# Designing a minibinder against a *Streptomyces* antibiotic biosynthesis monooxygenase, one candidate at a time

The target is an antibiotic biosynthesis monooxygenase from *Streptomyces*.

Target sequence: MRHTSPWSGTASPVASSPRDSRYSKGARVSEGFGLVVRFSLRDQEAAKAFDALCAVTLEGIKGAEPGTLTYMVHVPEGEPLQRVFYELYADRQAFAAHEAQPHTRHFLAQREQYLAGVEVTFLDAITGKRAERTGSVD
Starting binder: DDELERAIRRKLERILARYGAPPDVPHEYNVYRGDLPIRITATPERLAIALLRQFGVPPDRIRFEGER

Co-folded model of the target and the binder:
């Protein structure tokens, strides 16, 4: 079993002026915390197994993660052994909650056997159109 | 673990200091977990969190490109 430890990191100071819209963008934007992950898969068999693992993980996400606003798995055009994930969370605490889920821990423990490489970029949201938060009525 | 996170963070800050790089902005890190190459663009704090939570790697098991 892979070891993952919950922990949190920083108390970054930001300007505290309530009229400064950049404060909202700099420390914590209302539109969330995200990441893009590119996975390189070892071969076609690994890619198929990885996709199956992702499908199972996604069912857990749909069922248990109201703070996970977007979770998309993509195949870049013309790159059948690549997967690009775009993930958006309500805030950093929602991301930590996702990391602690049993289905996430299982994914993290099982994915390595399929991977030839991983690239990660973390994102603070500035603006966009996104799914409504869990529990919103329309 | 906070202690493991802080240990990784201190190691990263020492590396950045040797190259004259500021420690409180994002940098691109090339690290390895065994044979698996991992490229992460992050602040040192975010990188330490990711290595522990996403990759389950304690500080003494992390090899940075160009280290040693």
């Amino acid at each position: 079993m892979r070891h993952t430890s919950p922990w949190s990191g920083t108390a970054s100071p930001v300007a505290s002026s309530p009229r400064d819209s950049r404060y909202s963008k700099g420390a914590r934007v209302s539109e969330g915390f995200g990441l893009v992950v590119r996975f390189s898969l070892r071969d076609q068999e690994a890619a198929k197994a990885f996709d199956a693992l992702c499908a199972v993980t996604l069912e857990g996400i749909k069922g248990a993660e109201p703070g996970t606003l977007t979770y998309m798995v993509h195949v870049p055009e013309g790159e059948p052994l690549q997967r690009v994930f775009y993930e958006l969370y309500a805030d950093r605490q929602a991301f930590a909650a996702h990391e602690a889920q049993p289905h996430t821990r299982h994914f993290l423990a099982q994915r390595e056997q399929y991977l030839a490489g991983v690239e990660v970029t973390f994102l603070d949201a500035i603006t966009g159109k996104r799914a409504e938060r869990t529990g919103s009525v329309d | 673990d906070d202690e493991l996170e802080r240990a990784i963070r201190r190691k990263l800050e020492r590396i950045l200091a040797r190259y004259g790089a500021p420690p409180d902005v994002p940098h691109e890190y090339n690290v390895y977990r065994g044979d698996l190459p991992i490229r992460i663009t992050a602040t040192p704090e975010r990188l330490a969190i990711a290595l522990l939570r996403q990759f389950g790697v304690p500080p003494d098991r992390i090899r940075f490109e160009g280290e040693r």

Every structure and every binding outcome below was computed, and none was measured in a lab.

## 1. L36K, R39D, A48V, G56A

This candidate put four substitutions on the starting design, and its predicted binding was greatly reduced. The starting design stayed the current lead. There, L36 on the binder's second strand lay against the target's E112, L115, A116, G117 and V118, while R39 formed a salt bridge with E119. The model gave no reliable placement for the new version, so its contacts are unknown. Aspartate facing E119 would probably repel it, though L36K could matter just as much.

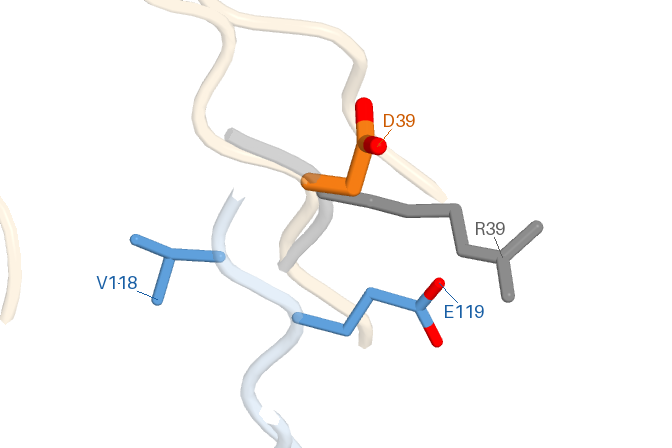
R39D near the target's V118 and E119, with the old side chain gray, the new one orange, the target's residues blue, and the variant laid onto the earlier pose. Here and below, any dashes link polar atoms that lie close in one sampled model; the text counts only contacts that most of the models share.

## 2. R39K, R46K, A48L, R53K

With these substitutions, predicted binding was essentially unchanged, and the lead was kept. K39 held its backbone H-bonds with V118 and V120 but lost the salt bridge with E119. On the helix, K46 stayed against F33 and F122 and gained a salt bridge with D124, while K53 still touched E99 without R53's salt bridge. L48, like A48, met nothing on the target. Keeping the positive charges probably explains why so little changed.

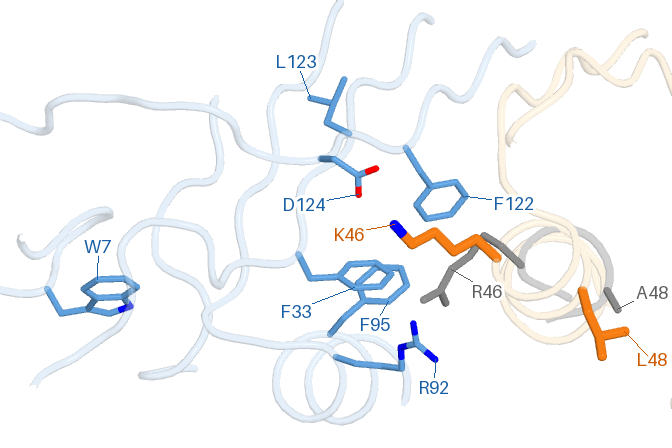
R46K and A48L near the target's F33, R92, F122 and D124.

## 3. E5M, A42F, E45F, A48F

The predicted effect of this set was strongly negative, so the lead did not change. Of the four original residues, only A42, on the second strand, had a steady contact, with the target's F122. The new complex had no trustworthy pose, which leaves the cause open. Phenylalanine is much larger than alanine, so F42 may have been too bulky beside F122, but the other substitutions were not tested separately.

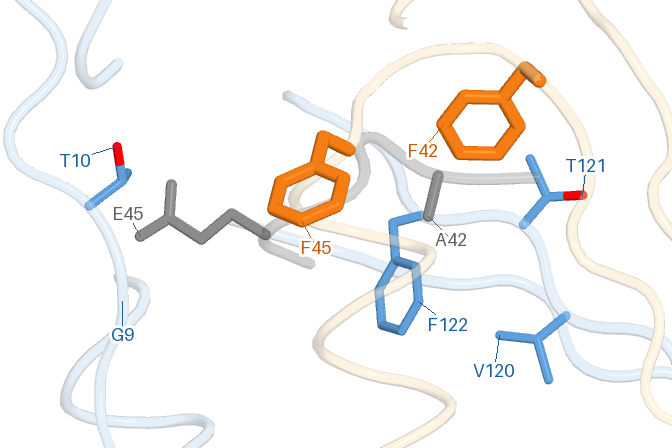
A42F and E45F near the target's V120, T121 and F122, laid onto the earlier design's pose.

## 4. T41H, R53M, F55W, V57I

This candidate was predicted to bind worse than the current lead, which remained in place. H41 gained contacts with E119 and T121 and an H-bond to E119. Elsewhere, M53 lost the salt bridge with E99, W55 no longer reached V118, and Q54 lost its H-bonds to E99 and R111. I57 touched nothing, as V57 had. An uncharged methionine cannot replace arginine's salt bridge, which may have contributed.

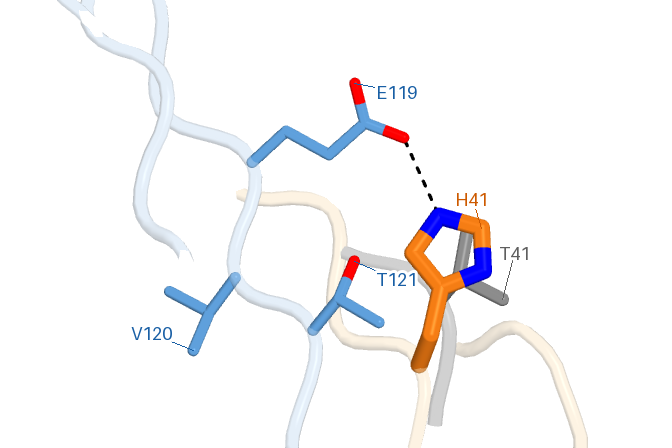
T41H near the target's E119, V120 and T121.

## 5. D1F, D2N, L36V, R46E

Predicted binding was reduced, and the lead stood. E46 replaced a like-charge approach to the target's R92 with a salt bridge, yet that did not rescue the set. V36 kept L115 and G117 but lost E112, A116 and V118. Valine is smaller than leucine, so the lost contact area is a plausible reason. Positions 1 and 2 had no steady contact before or after.

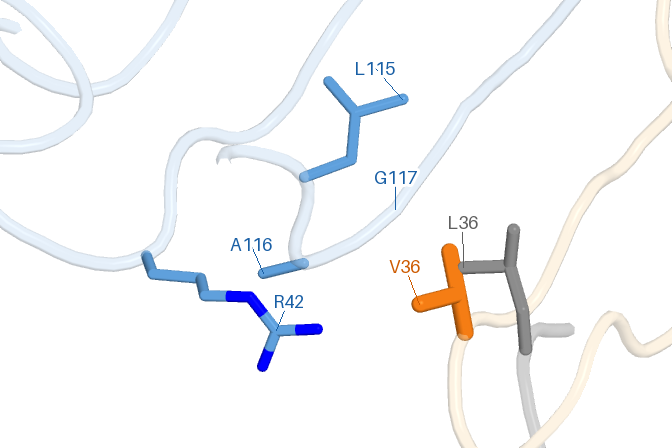
L36V near the target's L115, A116 and G117, with the old binder laid onto the new pose.

## 6. I38M, R46Y

The predicted effect was negative here too, and the lead was retained. Y46 kept F33 and F122 and added contacts and H-bonds with R92 and D124, while M38 settled against V118. Meanwhile I40 lost F122, Q54 lost its H-bond to E99, and F55 lost V118. The local gains looked favorable, so the contacts do not clearly explain the result beyond those losses elsewhere.

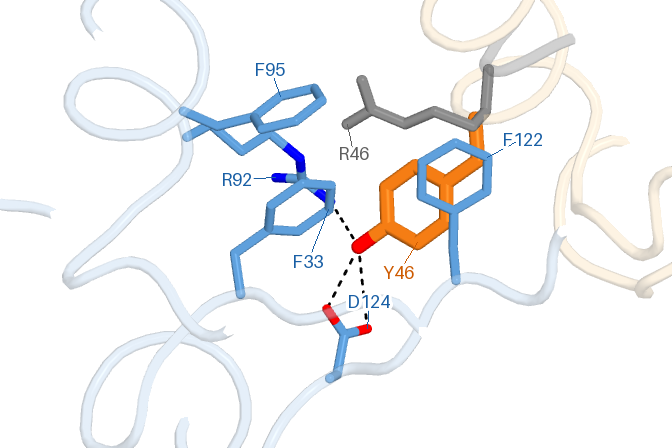
R46Y near the target's F33, R92, F122 and D124.

## 7. E5Y, R33Q, L52Y, G56H

This candidate was predicted to bind worse, leaving the lead as it was. R33, on the first strand, had paired with E112. Q33 instead made H-bonds to R111 and to the backbone of L108. Glutamine has no charge with which to keep the salt bridge, a likely cost. F55 also lost V118. The substitutions at 5, 52 and 56 made no steady contact with the target.

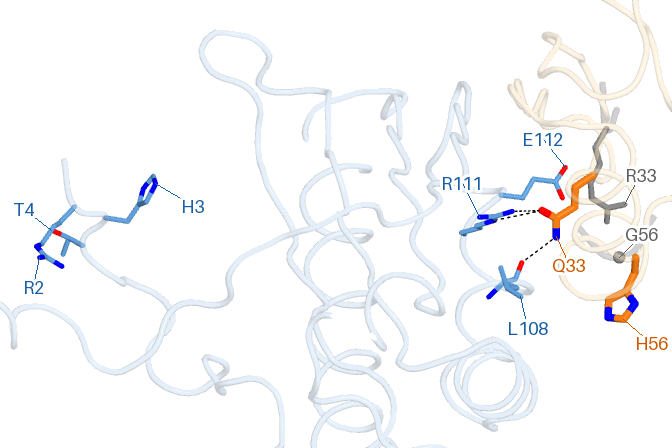
R33Q and G56H near the target's L108, R111 and E112.

## 8. D1Q, E5A, R33H, F55M

Once more predicted binding was reduced, and the lead was not replaced. H33 only grazed E112, without R33's salt bridge, and M55 missed V118, where F55 had rested. Histidine is usually mostly neutral, so a weaker attraction to E112 is a reasonable inference. The two changes came together, however, and cannot be ranked. Positions 1 and 5 stayed clear of the target.

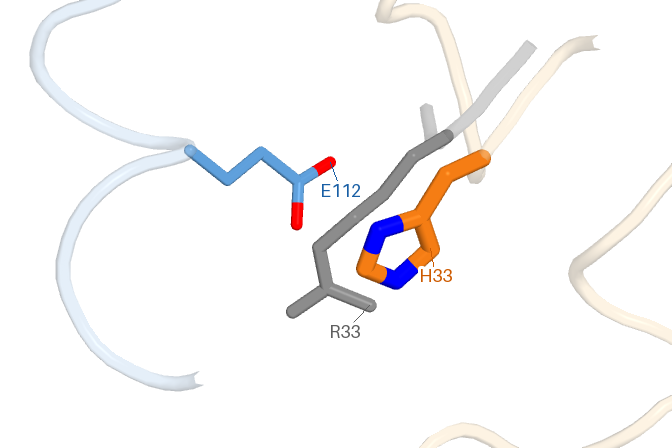
R33H near the target's E112, with the old binder laid onto the new pose.

## 9. E5L, L36A, R46K, V57L

The model expected weaker binding from this candidate, so the lead held. A36 made only slight contact with L115, A116 and G117. K46 kept F33 and F122 and gained a salt bridge with D124, and L57 reached W7. Those gains did not make up the difference. Alanine offers far less nonpolar surface than leucine, which probably hurt at position 36.

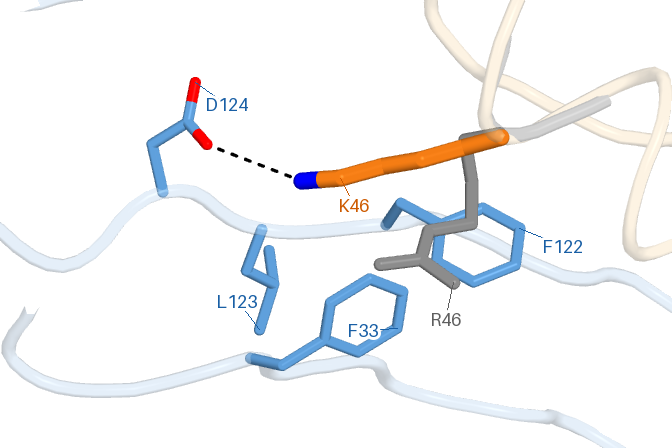
R46K near the target's F33, F122 and D124, with the old binder laid onto the new pose.

## 10. E5D, I49T, R53K, Q54N

Predicted binding was worse than the lead's, and the lead was kept. K53 only skimmed E99, and N54 touched F95 and E99 but made neither of Q54's H-bonds, to E99 and R111. Asparagine is one carbon shorter than glutamine, which may be why. F55 also lost V118. Since K53 had appeared in a set with unchanged predicted binding, R53K alone is a weak explanation.

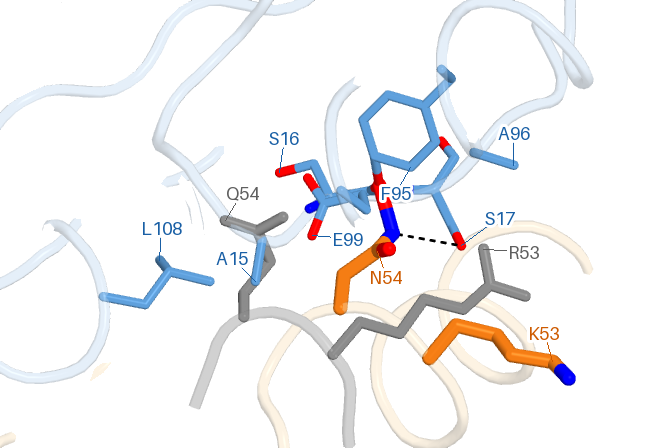
R53K and Q54N near the target's F95, E99 and L108.

## 11. E5I, P26A

Predicted binding was improved, and this candidate became the current lead. Neither position explains it directly: I5 had no steady contact, and A26, in a loop, made only a faint one with P18. The pose shifted, however, bringing V31 and F64 against A11 and E65 against S12, while I40 lost F122. Those new contacts may account for the gain, but which substitution caused them is unknown.

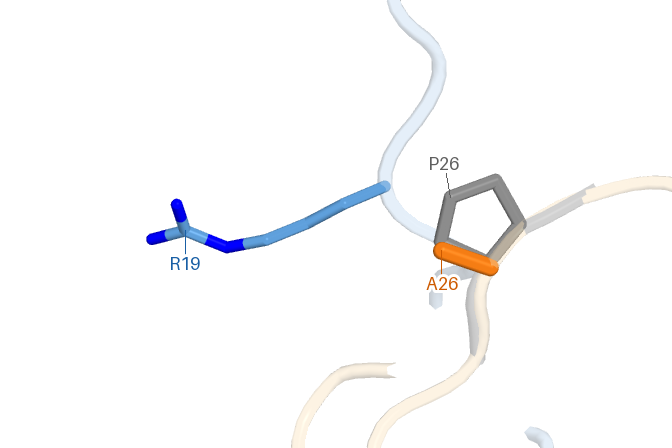
P26A near the target's R19, with the old binder laid onto the new pose.

## 12. R39W, I40V

Set on the new lead, this pair had a strongly negative predicted effect and was not carried forward. W39 kept the backbone H-bonds with V118 and V120 and lay against E119. V40 had only light contact with V120 and F122. Contacts from V31 and E65 to A11 and S12 disappeared. Tryptophan cannot offer E119 a positive charge, but that alone hardly explains so large a drop.

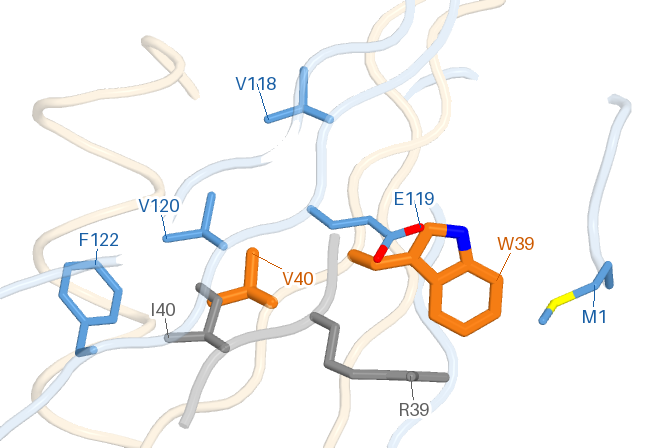
R39W and I40V near the target's V118, E119, V120 and F122.

## 13. R33K, I40V, P44A, V57I

This candidate was predicted to bind better and became the current lead. K33 preserved the salt bridge with E112 and added contact with W7, which I57 also reached from its loop. V40 again touched V120 and F122 only lightly, and A44 met nothing. Lysine keeps arginine's positive charge, which probably let position 33 change safely. The separate contributions were not resolved.

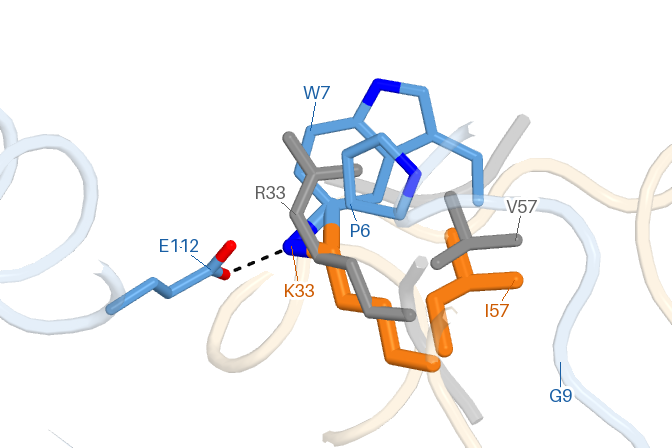
R33K and V57I near the target's W7 and E112.

## 14. L16V, V31T, R61Q, R63G

Predicted binding fell sharply, and the lead remained. In that lead, V31 lay against A11, R61 against W7, and R63 shared a backbone H-bond with A11, while L16 only grazed P13. No dependable pose emerged for the candidate, so the fate of these contacts is unknown. Threonine is more polar than valine and may suit A11 less well, but all four substitutions remain suspects.

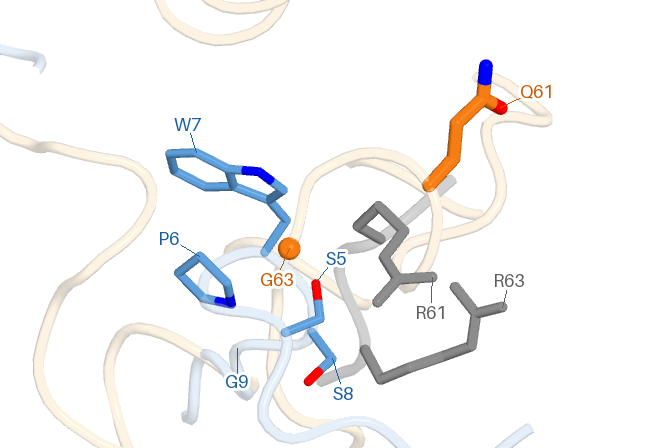
R61Q and R63G near the target's W7, S8 and G9, laid onto the earlier design's pose.

## 15. H27A, Q54T, I57V, E65R

The predicted effect was negative, and the lead was unchanged. T54 kept the H-bond to E99 but lost the one to R111, V57 lost W7, and A27 moved from P18 to P13. R65 gave up its H-bonds with A11 and S12 for faint contact with G9 and T10. R53's salt bridge with E99 vanished as well. Valine's shorter side chain may explain the loss at W7.

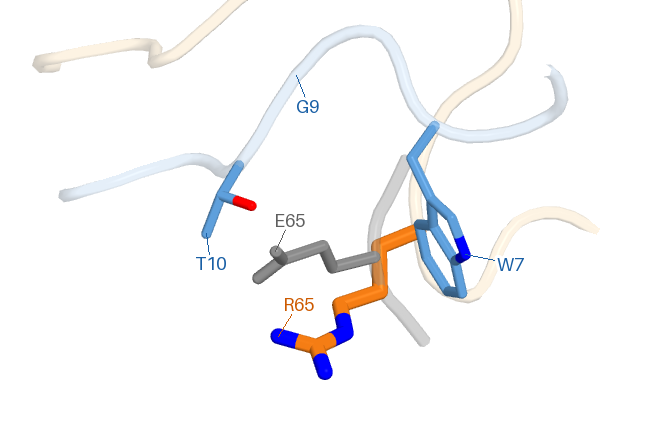
E65R near the target's W7, G9 and T10, with the old binder laid onto the new pose.

## 16. L16M, P37V, R46H, G56P

This set was predicted to bind far worse, so the lead stayed. P37 had rested against A116 and G117 with a backbone H-bond to V118, and R46 against F33 and F122. The model could not place the new version with confidence. Histidine usually carries less positive charge than arginine, but whether that mattered cannot be separated from the changes at 16, 37 and 56.

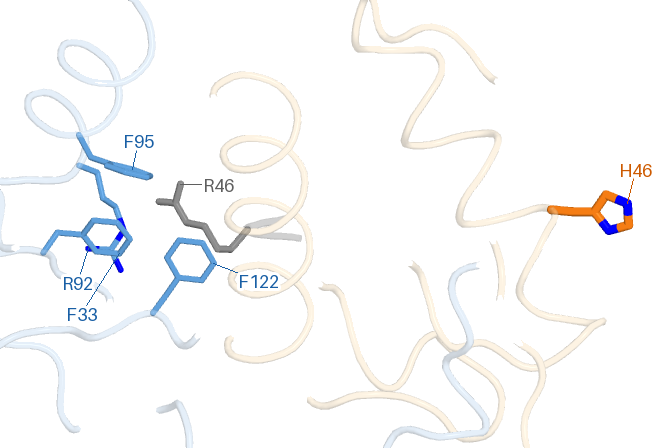
R46H near the target's F33, R92, F95 and F122, laid onto the earlier design's pose.

## 17. H27A, V31A, I62Y, E65F

Predicted binding was much reduced, and nothing was carried forward. The lead's H27 touched P18, V31 touched A11, and E65 bonded with A11 and S12. With no reliable pose, their replacements cannot be assessed directly. Phenylalanine lacks the polar group that E65 offered S12, a possible cost, though A31 and Y62 could also have contributed.

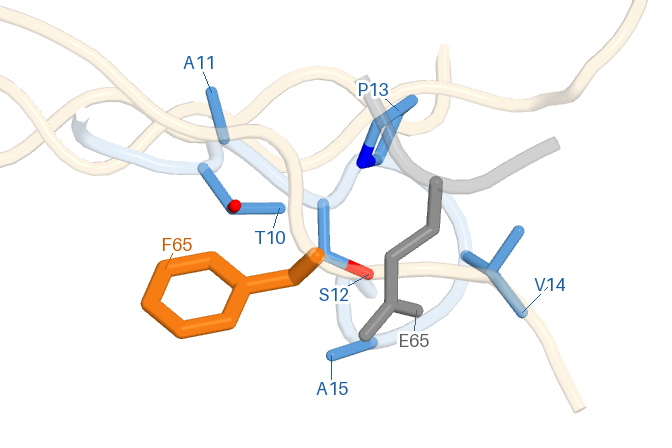
E65F near the target's A11, S12 and P13, laid onto the earlier design's pose.

## 18. L12V, P22D, Y32Q, P58R

This candidate improved on the lead in predicted binding and replaced it. Q32, on the first strand, made light contact with W7, S8, G9 and T10, in place of Y32's backbone H-bond with G9. Positions 12, 22 and 58 had no steady contact before or after. After a shift in pose, L36 regained E112. The contacts offer no clear reason for the improvement.

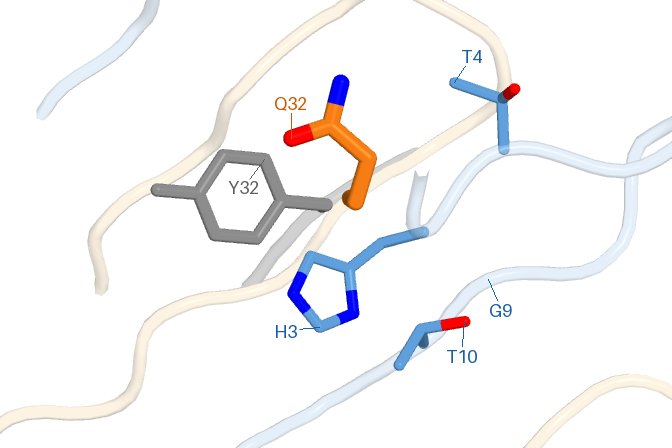
Y32Q near the target's G9 and T10.

## 19. D1E, I62L

Predicted binding was about the same, so the lead was kept. E1 had no steady contact, just like D1. L62 rested more firmly against W7 than I62, which had only grazed W7 and G9. Leucine and isoleucine are similar in size and polarity, which fits the small effect.

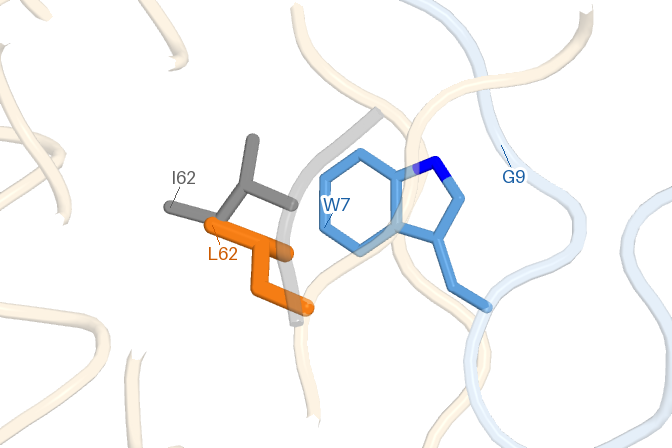
I62L near the target's W7 and G9.

The best design overall was therefore the candidate from trial 18, predicted to bind far better than the starting design.

Final binder: DDELIRAIRRKVERILARYGADPDVAHEYNVQKGDLPIRVTATAERLAIALLRQFGIRPDRIRFEGER

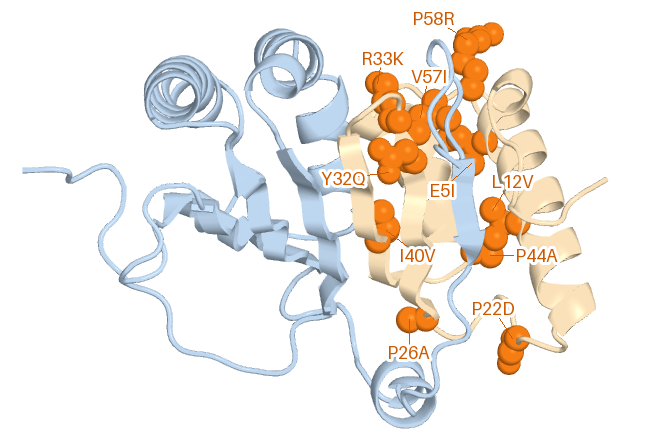
The whole final complex, with the target pale blue, the binder pale orange, and the side chains that differ from the start shown as orange spheres.

## What this target wants from a binder

The predictions favor a nonpolar second strand with leucine at 36. Lysine, valine and alanine there all belonged to losing sets. P37 and the backbone H-bonds from 39 and 41 complete that edge along A116 to V120. Position 39 tolerated lysine, while aspartate and tryptophan appeared in much weaker candidates. Tryptophan is the likelier culprit in its pair, since I40V later featured in an improved set.

Position 33 favors a positive charge facing E112: lysine worked, while glutamine and histidine came with losses. At 46, arginine or lysine suits F33 and F122, and extra contacts with R92 did not rescue glutamate or tyrosine. Near E99, keep R53 and Q54, although K53 was tolerated once. F55 is worth keeping against V118.

Around W7 and A11, nonpolar side chains at 57, 31 and 64 fit the best pose. Isoleucine at 57 helped make contact there only in some poses. Avoid swapping E65 for arginine or phenylalanine, and be wary of bulk at 42. Most of these changes came in groups, so each lesson is a lead to test singly, not a rule.